# Designing a nanobody against an anti-sigma factor antagonist

The target was an anti-sigma factor antagonist from Nitrospirota: MQVSERQEGDATIVKLEGRFDFANRRVFKDTIDRVQSSSSQRVILDLEGVSFVDSSALGLLVIAHQQFKTRQQRLSLAHPQPYVRQVLELANVPKMIPVYSTVREAVAAAGEAMTAVR

The starting nanobody, numbered sequentially like the target, was: QVQLVESGGGLVQPGGSLRLSCAASGSISSIDIIGWYRQAPGEQRESVASMFSDGLLLYADSVKGRFTISRDNAKNTVALQMNSLKPEDTAVYYCHALIIRTYRPPQYWGQGTQVTVSS

Folding the sequences together gives this model.
């Protein structure tokens, strides 16, 4: 699994490419730790390049969400392909972690929530 | 093919406890996520607790600290220990299993067991 990062406004976009599975768990964990330490308050995982997820990947997403939430940072997911989108829905991930159809939508939405919740 | 059978529902007073059990049979080695959902009258079915194949446990915020999901490998069962029960926990509880490594990930549901918390 390859990972790349970019800034878009005050959001960090983390693009994942390839298989997001147990074999790639360290790459993901190291990425989350790095991004979390960079003071970015909003992180968006771009899933466009993700071809496969397993139960380990779903667990890692939930853990990352909890880690960001504890530090008052926001995690959201963007642009899952049909298979990955179906898996996320069946595992109830959208009820915990915001899921957007495009990165552009995620960036726009990620800017709106903090003033409503103390 | 997976079959799920729940047991352990019933009537209990507020503050009481119940233990639900879900017996899984068939192709159970393929299950990636197993857990419990509930549905109260007039509401949508909601996730209560889940166990991932790697051992990760997830709980709905409303049940954290009161409910515990566990597995008995010898009996191929998954249990939900429910403590400090509240009237809001009244629902039909369903065992649910998900296999995600196949095209159109199959889901399996038990028939449900009624939990009623009332004076």

Every gain, loss or lack of change described here, like every structure, was estimated by computation rather than measured.

## 1. Ile100 to Tyr

Mutating Ile100 to Tyr in the binder's CDR3 was expected to reduce affinity. Isoleucine had rested against target Asp54, Ser55 and Val87, whereas the tyrosine candidate could not be placed reliably. The ring may have been too large for this site. The starting design remained the reference.

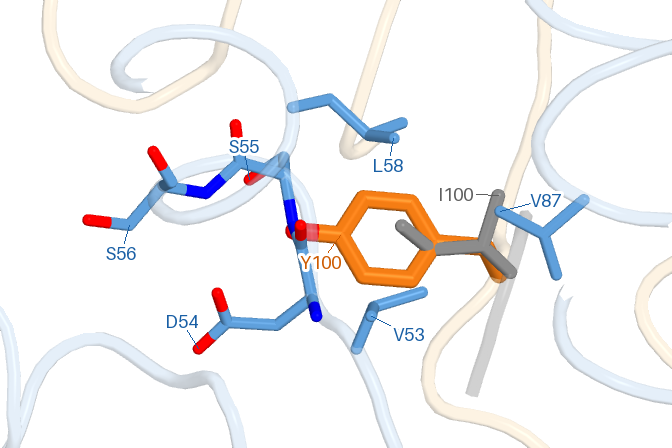
Ile100 to Tyr overlaid on the reference pose near target Asp54, Ser55 and Val87, with the old side chain gray, the new one orange and target residues blue. Dashes in these pictures mark polar contacts in a single prediction; the text follows the consensus of the predictions, so the two can differ.

## 2. Leu98 to Tyr

Leu98 to Tyr, also in CDR3, was predicted to be deleterious. Leucine had covered Leu90 and Ala91 on a target helix, and no dependable complex emerged with tyrosine. This nonpolar patch probably suited an aliphatic side chain better than a long ring with a polar tip.

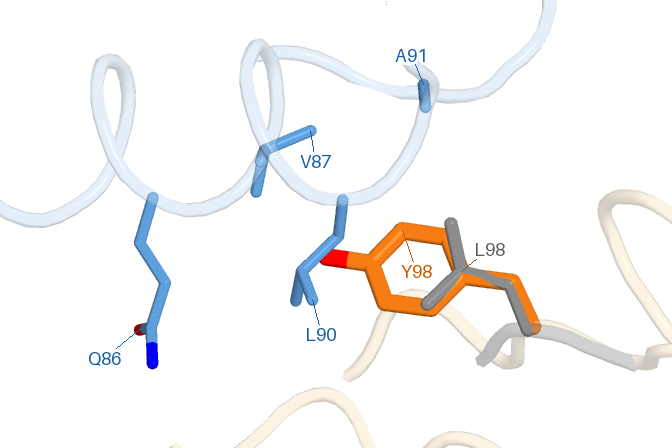
Leu98 to Tyr overlaid on the reference pose beside target Leu90 and Ala91.

## 3. Leu56 to Val

With Leu56 to Val in CDR2, the candidate was predicted to bind better and became the reference. Valine kept leucine's contacts with target Gly59 and Ile63 and added Val62, suggesting that a shorter, branched side chain fitted this helix more closely. Elsewhere, binder Ser47 gained a hydrogen bond to target Asn92, while binder Phe52 lost contact with target Ser55.

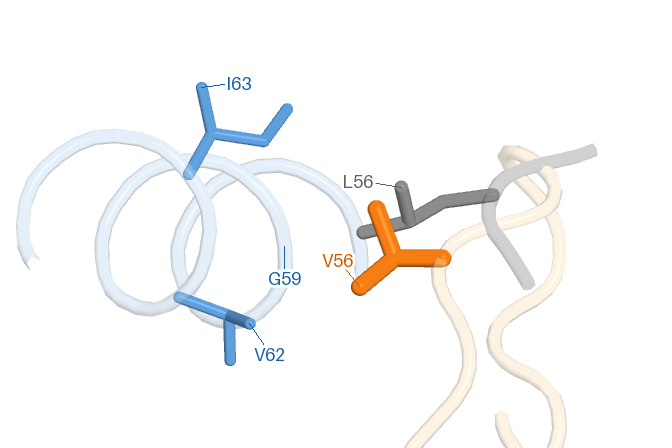
Leu56 to Val with target Gly59, Val62 and Ile63.

## 4. Leu58 to Asn, Ile99 to Ser

Together, Leu58 to Asn in CDR2 and Ile99 to Ser in CDR3 were expected to reduce affinity. Asparagine retained leucine's contact with target Met96 and also reached Val62, but binder Ile33 left target Ala91. Position 99 had no stable contact in either form. A polar amide on a hydrophobic surface was one plausible cost, although the mutations were not separated.

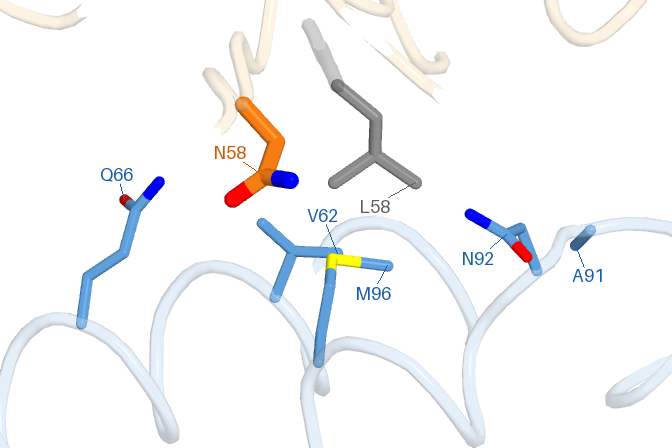
Binder Leu58 to Asn with target Val62, Asn92 and Met96.

## 5. Ile33 to Trp, Val56 to Glu, Ile100 to Tyr

A candidate carrying Ile33 to Trp in CDR1, Val56 to Glu and Ile100 to Tyr was predicted to bind far worse, and its placement was uncertain. In the reference, Ile33 met target Ala91, Val56 lay on the target's Gly59 helix, and Ile100 reached target Val87. Tyr100 had already been unfavorable alone, and a charge against the nonpolar helix may have compounded the problem.

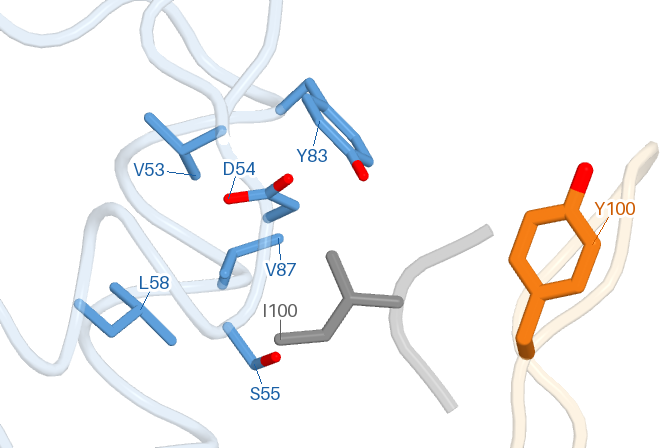
Ile100 to Tyr superimposed on the reference pose near target Asp54, Ser55 and Val87.

## 6. Ser50 to Tyr, Leu58 to Tyr, Ile100 to Leu

Ser50 to Tyr and Leu58 to Tyr in CDR2, combined with Ile100 to Leu, were predicted to be strongly deleterious. Binder Ser50 had only grazed target Asn92, and binder Leu58 had contacted target Met96. The candidate had no trustworthy binding geometry, so crowding by the rings and altered branching at position 100 both remained possible causes.

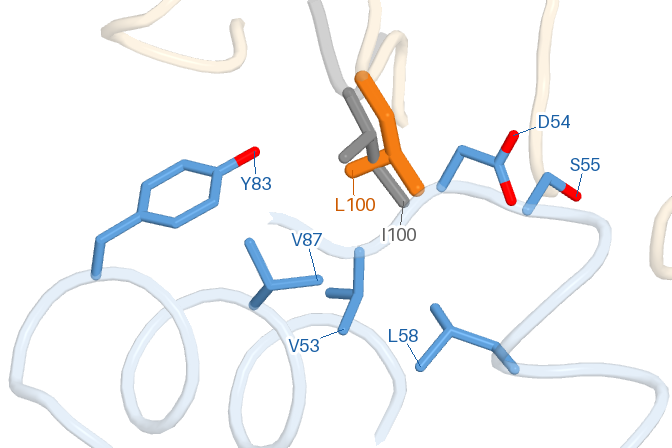
Ile100 to Leu with target Asp54, Ser55 and Val87.

## 7. Ser30 to Gly, Thr102 to Pro, Tyr103 to Gly

Ser30 to Gly in CDR1, with Thr102 to Pro and Tyr103 to Gly in CDR3, was expected to enhance affinity, and all three were carried forward. Threonine had brushed target Tyr83, whereas proline sat against target Phe52. Position 103 stayed peripheral, position 30 made no lasting contact, and binder Pro105 lost its contact with target Tyr83. The Pro-Gly pair may have favored a useful turn, but no mutation could be credited individually.

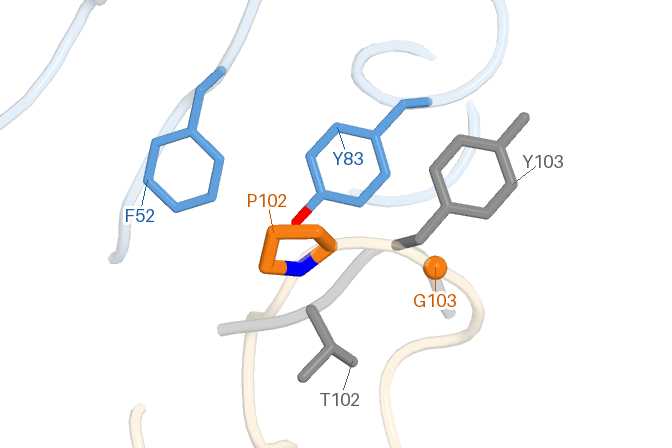
Thr102 to Pro and Tyr103 to Gly with target Phe52 and Tyr83.

## 8. Ser53 to Asp, Ile100 to Pro

Pairing Ser53 to Asp in CDR2 with Ile100 to Pro was expected to reduce affinity sharply. Serine had hydrogen-bonded to target Ser55, which isoleucine also touched, and the new complex could not be modelled with confidence. Aspartate might have been repelled by target Asp54, while proline might have distorted CDR3.

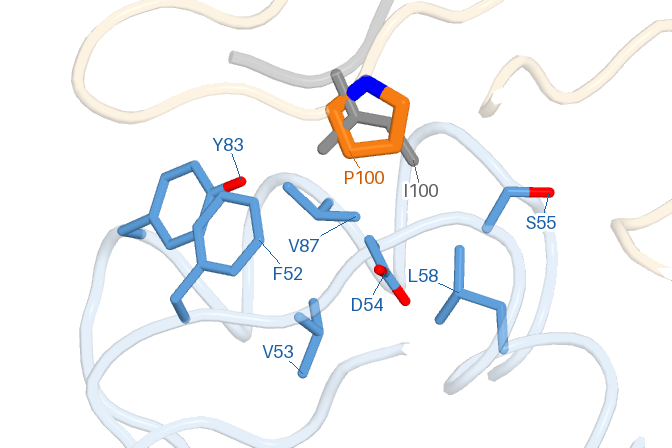
Ile100 to Pro with target Phe52, Asp54, Ser55 and Val87.

## 9. Val56 to Leu, Pro102 to Thr

The binder reversions Val56 to Leu and Pro102 to Thr were predicted to be deleterious. Leucine contacted target Gly59 and Val62 but not Ile63, and binder Phe52 lost target Val62. Threonine preserved proline's contact with target Phe52. The contacts thus hinted at a poorer fit in CDR2, in agreement with candidate 3.

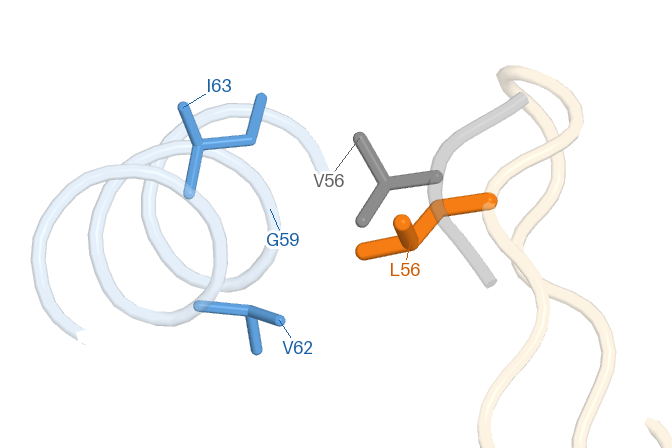
Val56 to Leu with target Gly59, Val62 and Ile63.

## 10. Val56 to Ser

With Val56 to Ser alone, the nanobody was predicted to bind much worse. Serine kept target Val62 but gave up Gly59 and Ile63, and binder Phe52 also lost target Gly59. Smallness was apparently not enough: the helix seemed to need valine's hydrophobic methyl groups.

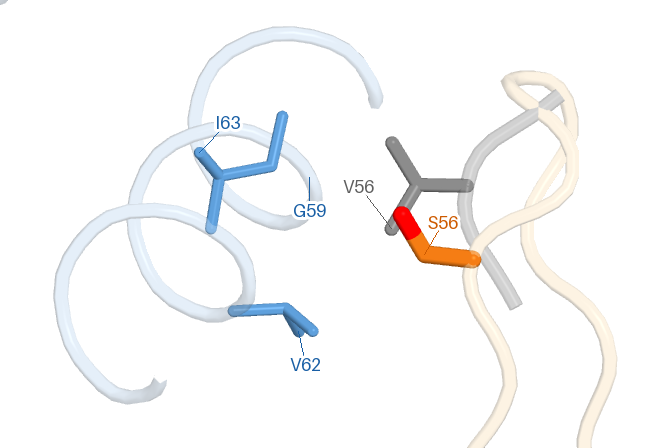
Val56 to Ser with target Gly59, Val62 and Ile63.

## 11. Ser53 to Asp, Leu58 to Gly, Arg101 to Ser

Ser53 to Asp and Leu58 to Gly in CDR2, plus Arg101 to Ser in CDR3, were expected to reduce affinity greatly. Ser53 had bonded to target Ser55, Leu58 had lain against target Asn92 and Met96, and the Arg101 backbone had hydrogen-bonded to target Tyr83. None of the replacements held a stable contact. The nanobody shifted, probably for lack of these supports, and framework Tyr37 and Ser47 lost their hydrogen bonds to target Asn92.

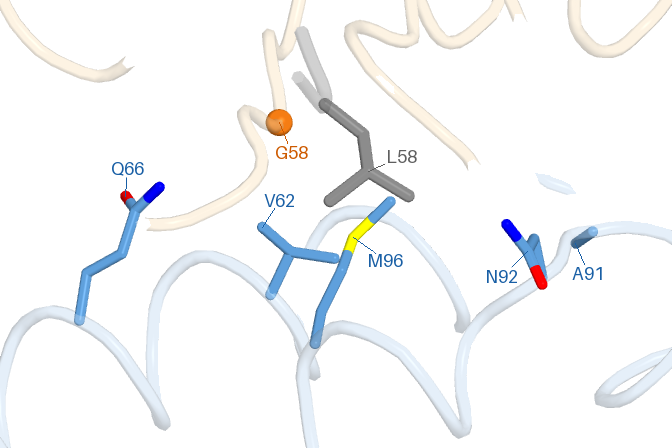
Binder Leu58 to Gly with target Val62, Asn92 and Met96.

## 12. Phe52 to Leu, Ile100 to Met

Phe52 to Leu in CDR2 with Ile100 to Met was predicted to be highly deleterious. The phenyl ring had spanned target Leu58, Gly59 and Val62, of which leucine retained only Leu58, and binder Val56 lost target Ile63. Methionine added target Val53 and Leu58 to isoleucine's contacts. That wider reach may not have made up for thinner coverage of the helix, or may itself have strained the fit.

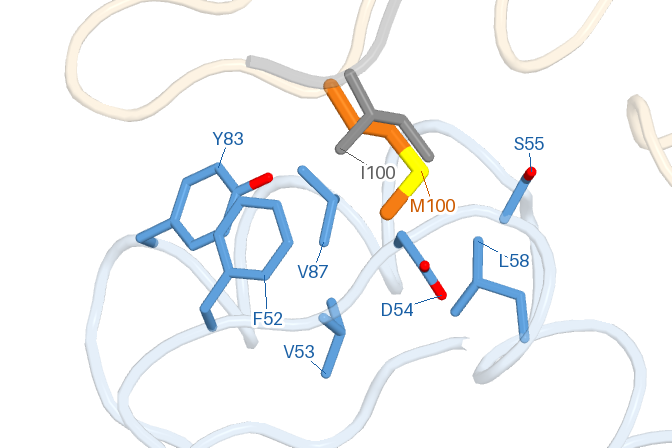
Ile100 to Met with target Val53, Asp54, Ser55, Leu58 and Val87.

## 13. Ile33 to Trp, Phe52 to Tyr, Arg104 to Ser

The candidate with Ile33 to Trp, Phe52 to Tyr and Arg104 to Ser, one in each CDR, was predicted to bind far worse. Each new residue kept its predecessor's partners, but binder Ser47 no longer packed against target Asn92, nor binder Gln107 against target Leu90. The larger aromatics may have eased the surfaces apart, though the contacts hardly explained so large an effect.

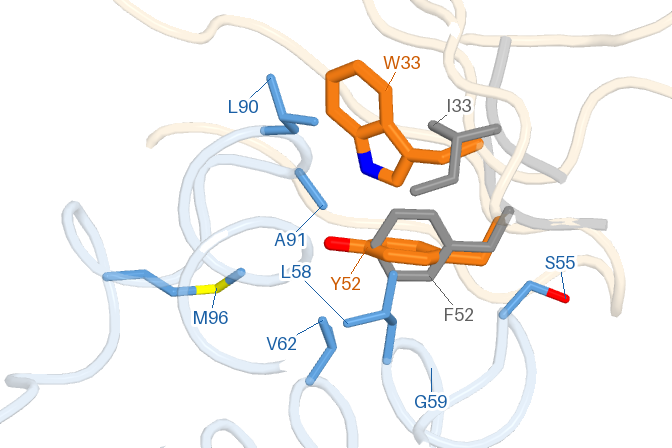
Binder Phe52 to Tyr and Ile33 to Trp with target Leu58, Gly59, Val62 and Ala91.

## 14. Asp54 to Glu, Gly103 to Asn

Asp54 to Glu in CDR2 and Gly103 to Asn in CDR3 were together expected to reduce affinity. Aspartate had skimmed target Ser55, Ser56 and Gly59, while glutamate only brushed target Phe22. Asn103 stayed marginal near target Tyr83. Binder Asp32 and Ser53 even gained backbone hydrogen bonds with target Ser55, so the contacts did not account for the result.

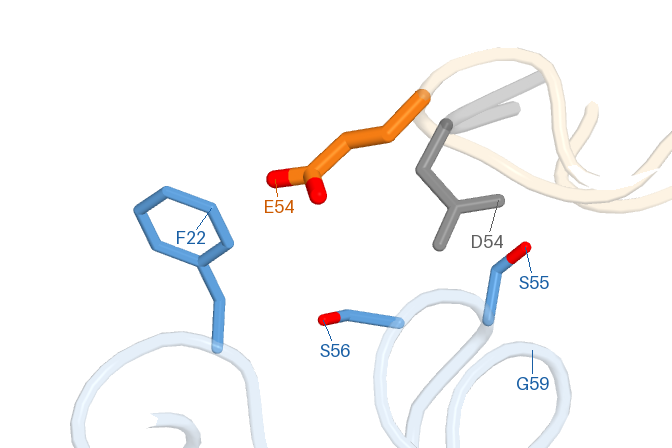
Binder Asp54 to Glu with target Phe22, Ser55, Ser56 and Gly59.

## 15. Leu57 to Ile, Leu98 to Tyr

Combining Leu57 to Ile in CDR2 with Leu98 to Tyr was predicted to be strongly deleterious and left the binding mode unresolved. Leu57 had made only glancing contact with target Val62, whereas Leu98 had rested on target Leu90. Given candidate 2, tyrosine was the likelier cause.

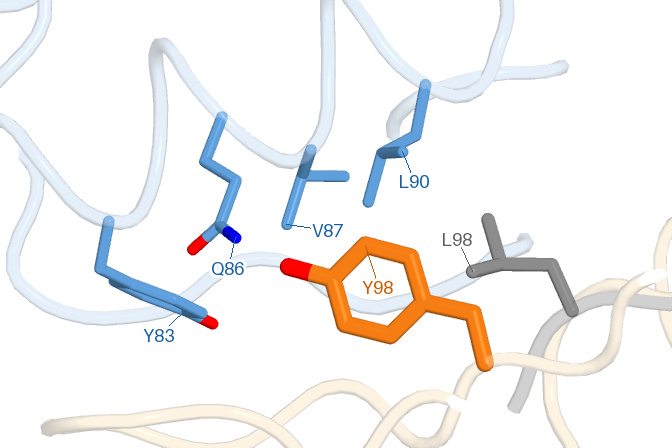
Leu98 to Tyr with target Gln86, Val87 and Leu90.

## 16. Val56 to Leu, Pro102 to Thr, Gly103 to Asp

After Val56 to Leu, Pro102 to Thr and Gly103 to Asp, the nanobody was predicted to bind much worse. Leu56 retained only target Gly59, Thr102 scarcely reached target Phe52, and binder Tyr37 lost its hydrogen bond to target Asn92. Only Asp103 distinguished this from the milder candidate 9. Since it hardly touched the target, its added cost may have come through loop shape.

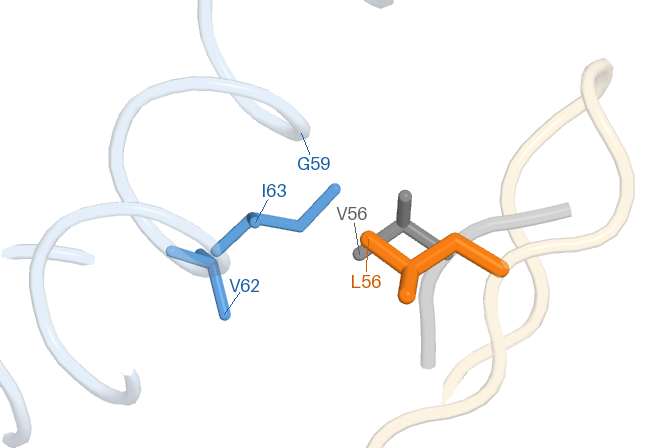
Val56 to Leu beside target Gly59, Val62 and Ile63.

## 17. Asp54 to Thr, Pro106 to Leu

Asp54 to Thr in CDR2 with Pro106 to Leu in CDR3 was predicted to be beneficial, giving a new reference. Threonine settled against target Ser56, which aspartate had merely grazed, while position 106 had no persistent contact before or after. Binder Pro105 regained target Tyr83, although binder Ser47 and Ile100 lost packing against target Asn92 and Ser55, respectively. A compact, neutral residue may have suited this edge, but an indirect effect of Leu106 could not be excluded.

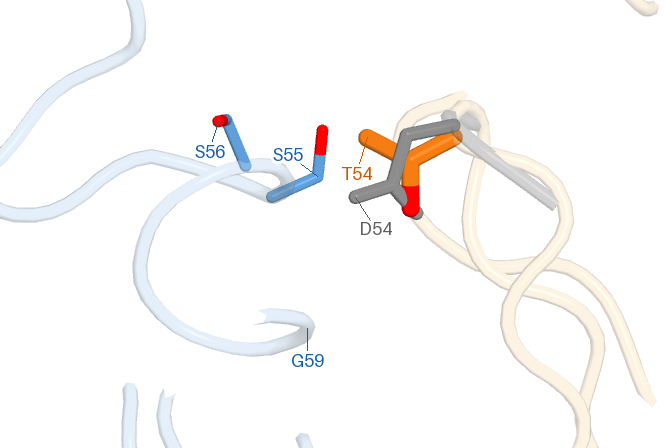
Binder Asp54 to Thr with target Ser55, Ser56 and Gly59.

## 18. Arg104 to Lys

Arg104 to Lys in CDR3 was predicted to be neutral and was not retained. Both side chains only brushed target Tyr83, so exchanging one long cation for another probably altered little.

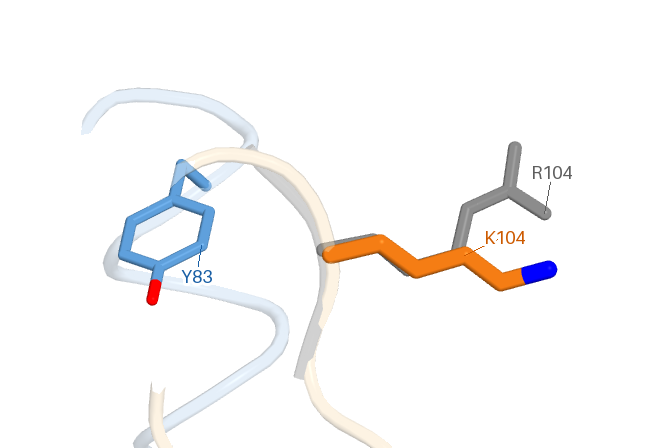
Arg104 to Lys with target Tyr83.

## The final design and what the predictions favored

Candidate 17 was the best overall and was predicted to bind far better than the start. It carried Ser30 to Gly, Asp54 to Thr, Leu56 to Val, Thr102 to Pro, Tyr103 to Gly and Pro106 to Leu.

Its sequence was: QVQLVESGGGLVQPGGSLRLSCAASGSISGIDIIGWYRQAPGEQRESVASMFSTGVLLYADSVKGRFTISRDNAKNTVALQMNSLKPEDTAVYYCHALIIRPGRPLQYWGQGTQVTVSS

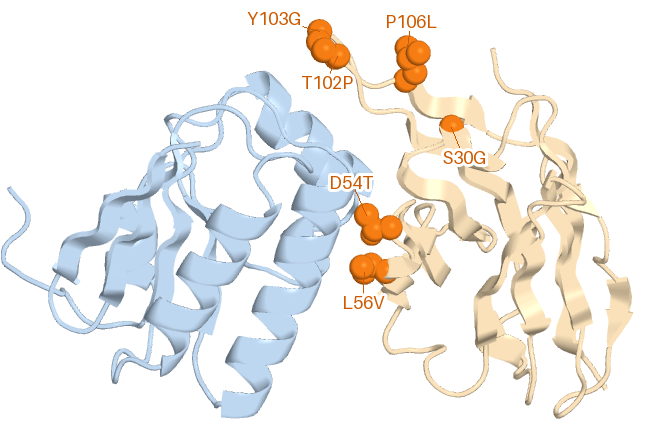
The final complex, with the target pale blue, the binder pale orange and side chains that differ from the start as orange spheres.

Against the target helix bearing Gly59, Val62 and Ile63, the predictions favored closely fitting hydrophobic residues in CDR2: aromatic Phe52, aliphatic Leu58 and, most clearly, compact Val56. Around target Val87, Leu90 and Ala91, they favored keeping the binder's aliphatic Ile100, Leu98 and Ile33, supported by Pro105 and Gln107. Hydrogen bonds bordered this packing, from binder Tyr37 and Ser47 to target Asn92, Asp32 and Ser53 to target Ser55, and the Arg101 backbone to target Tyr83. At the rim, binder Thr54, Pro102 and Gly103 were preferred, though only as parts of combinations.

The clearest things to avoid in the binder were tyrosine at 98 or 100 and either polar serine or longer leucine at 56. Combined mutations also argued, less directly, against tryptophan at 33, aspartate at 53 and replacing Phe52 or Leu58. Overall, the predictions favored nonpolar side chains sized to the target's helices, with the surrounding hydrogen bonds intact.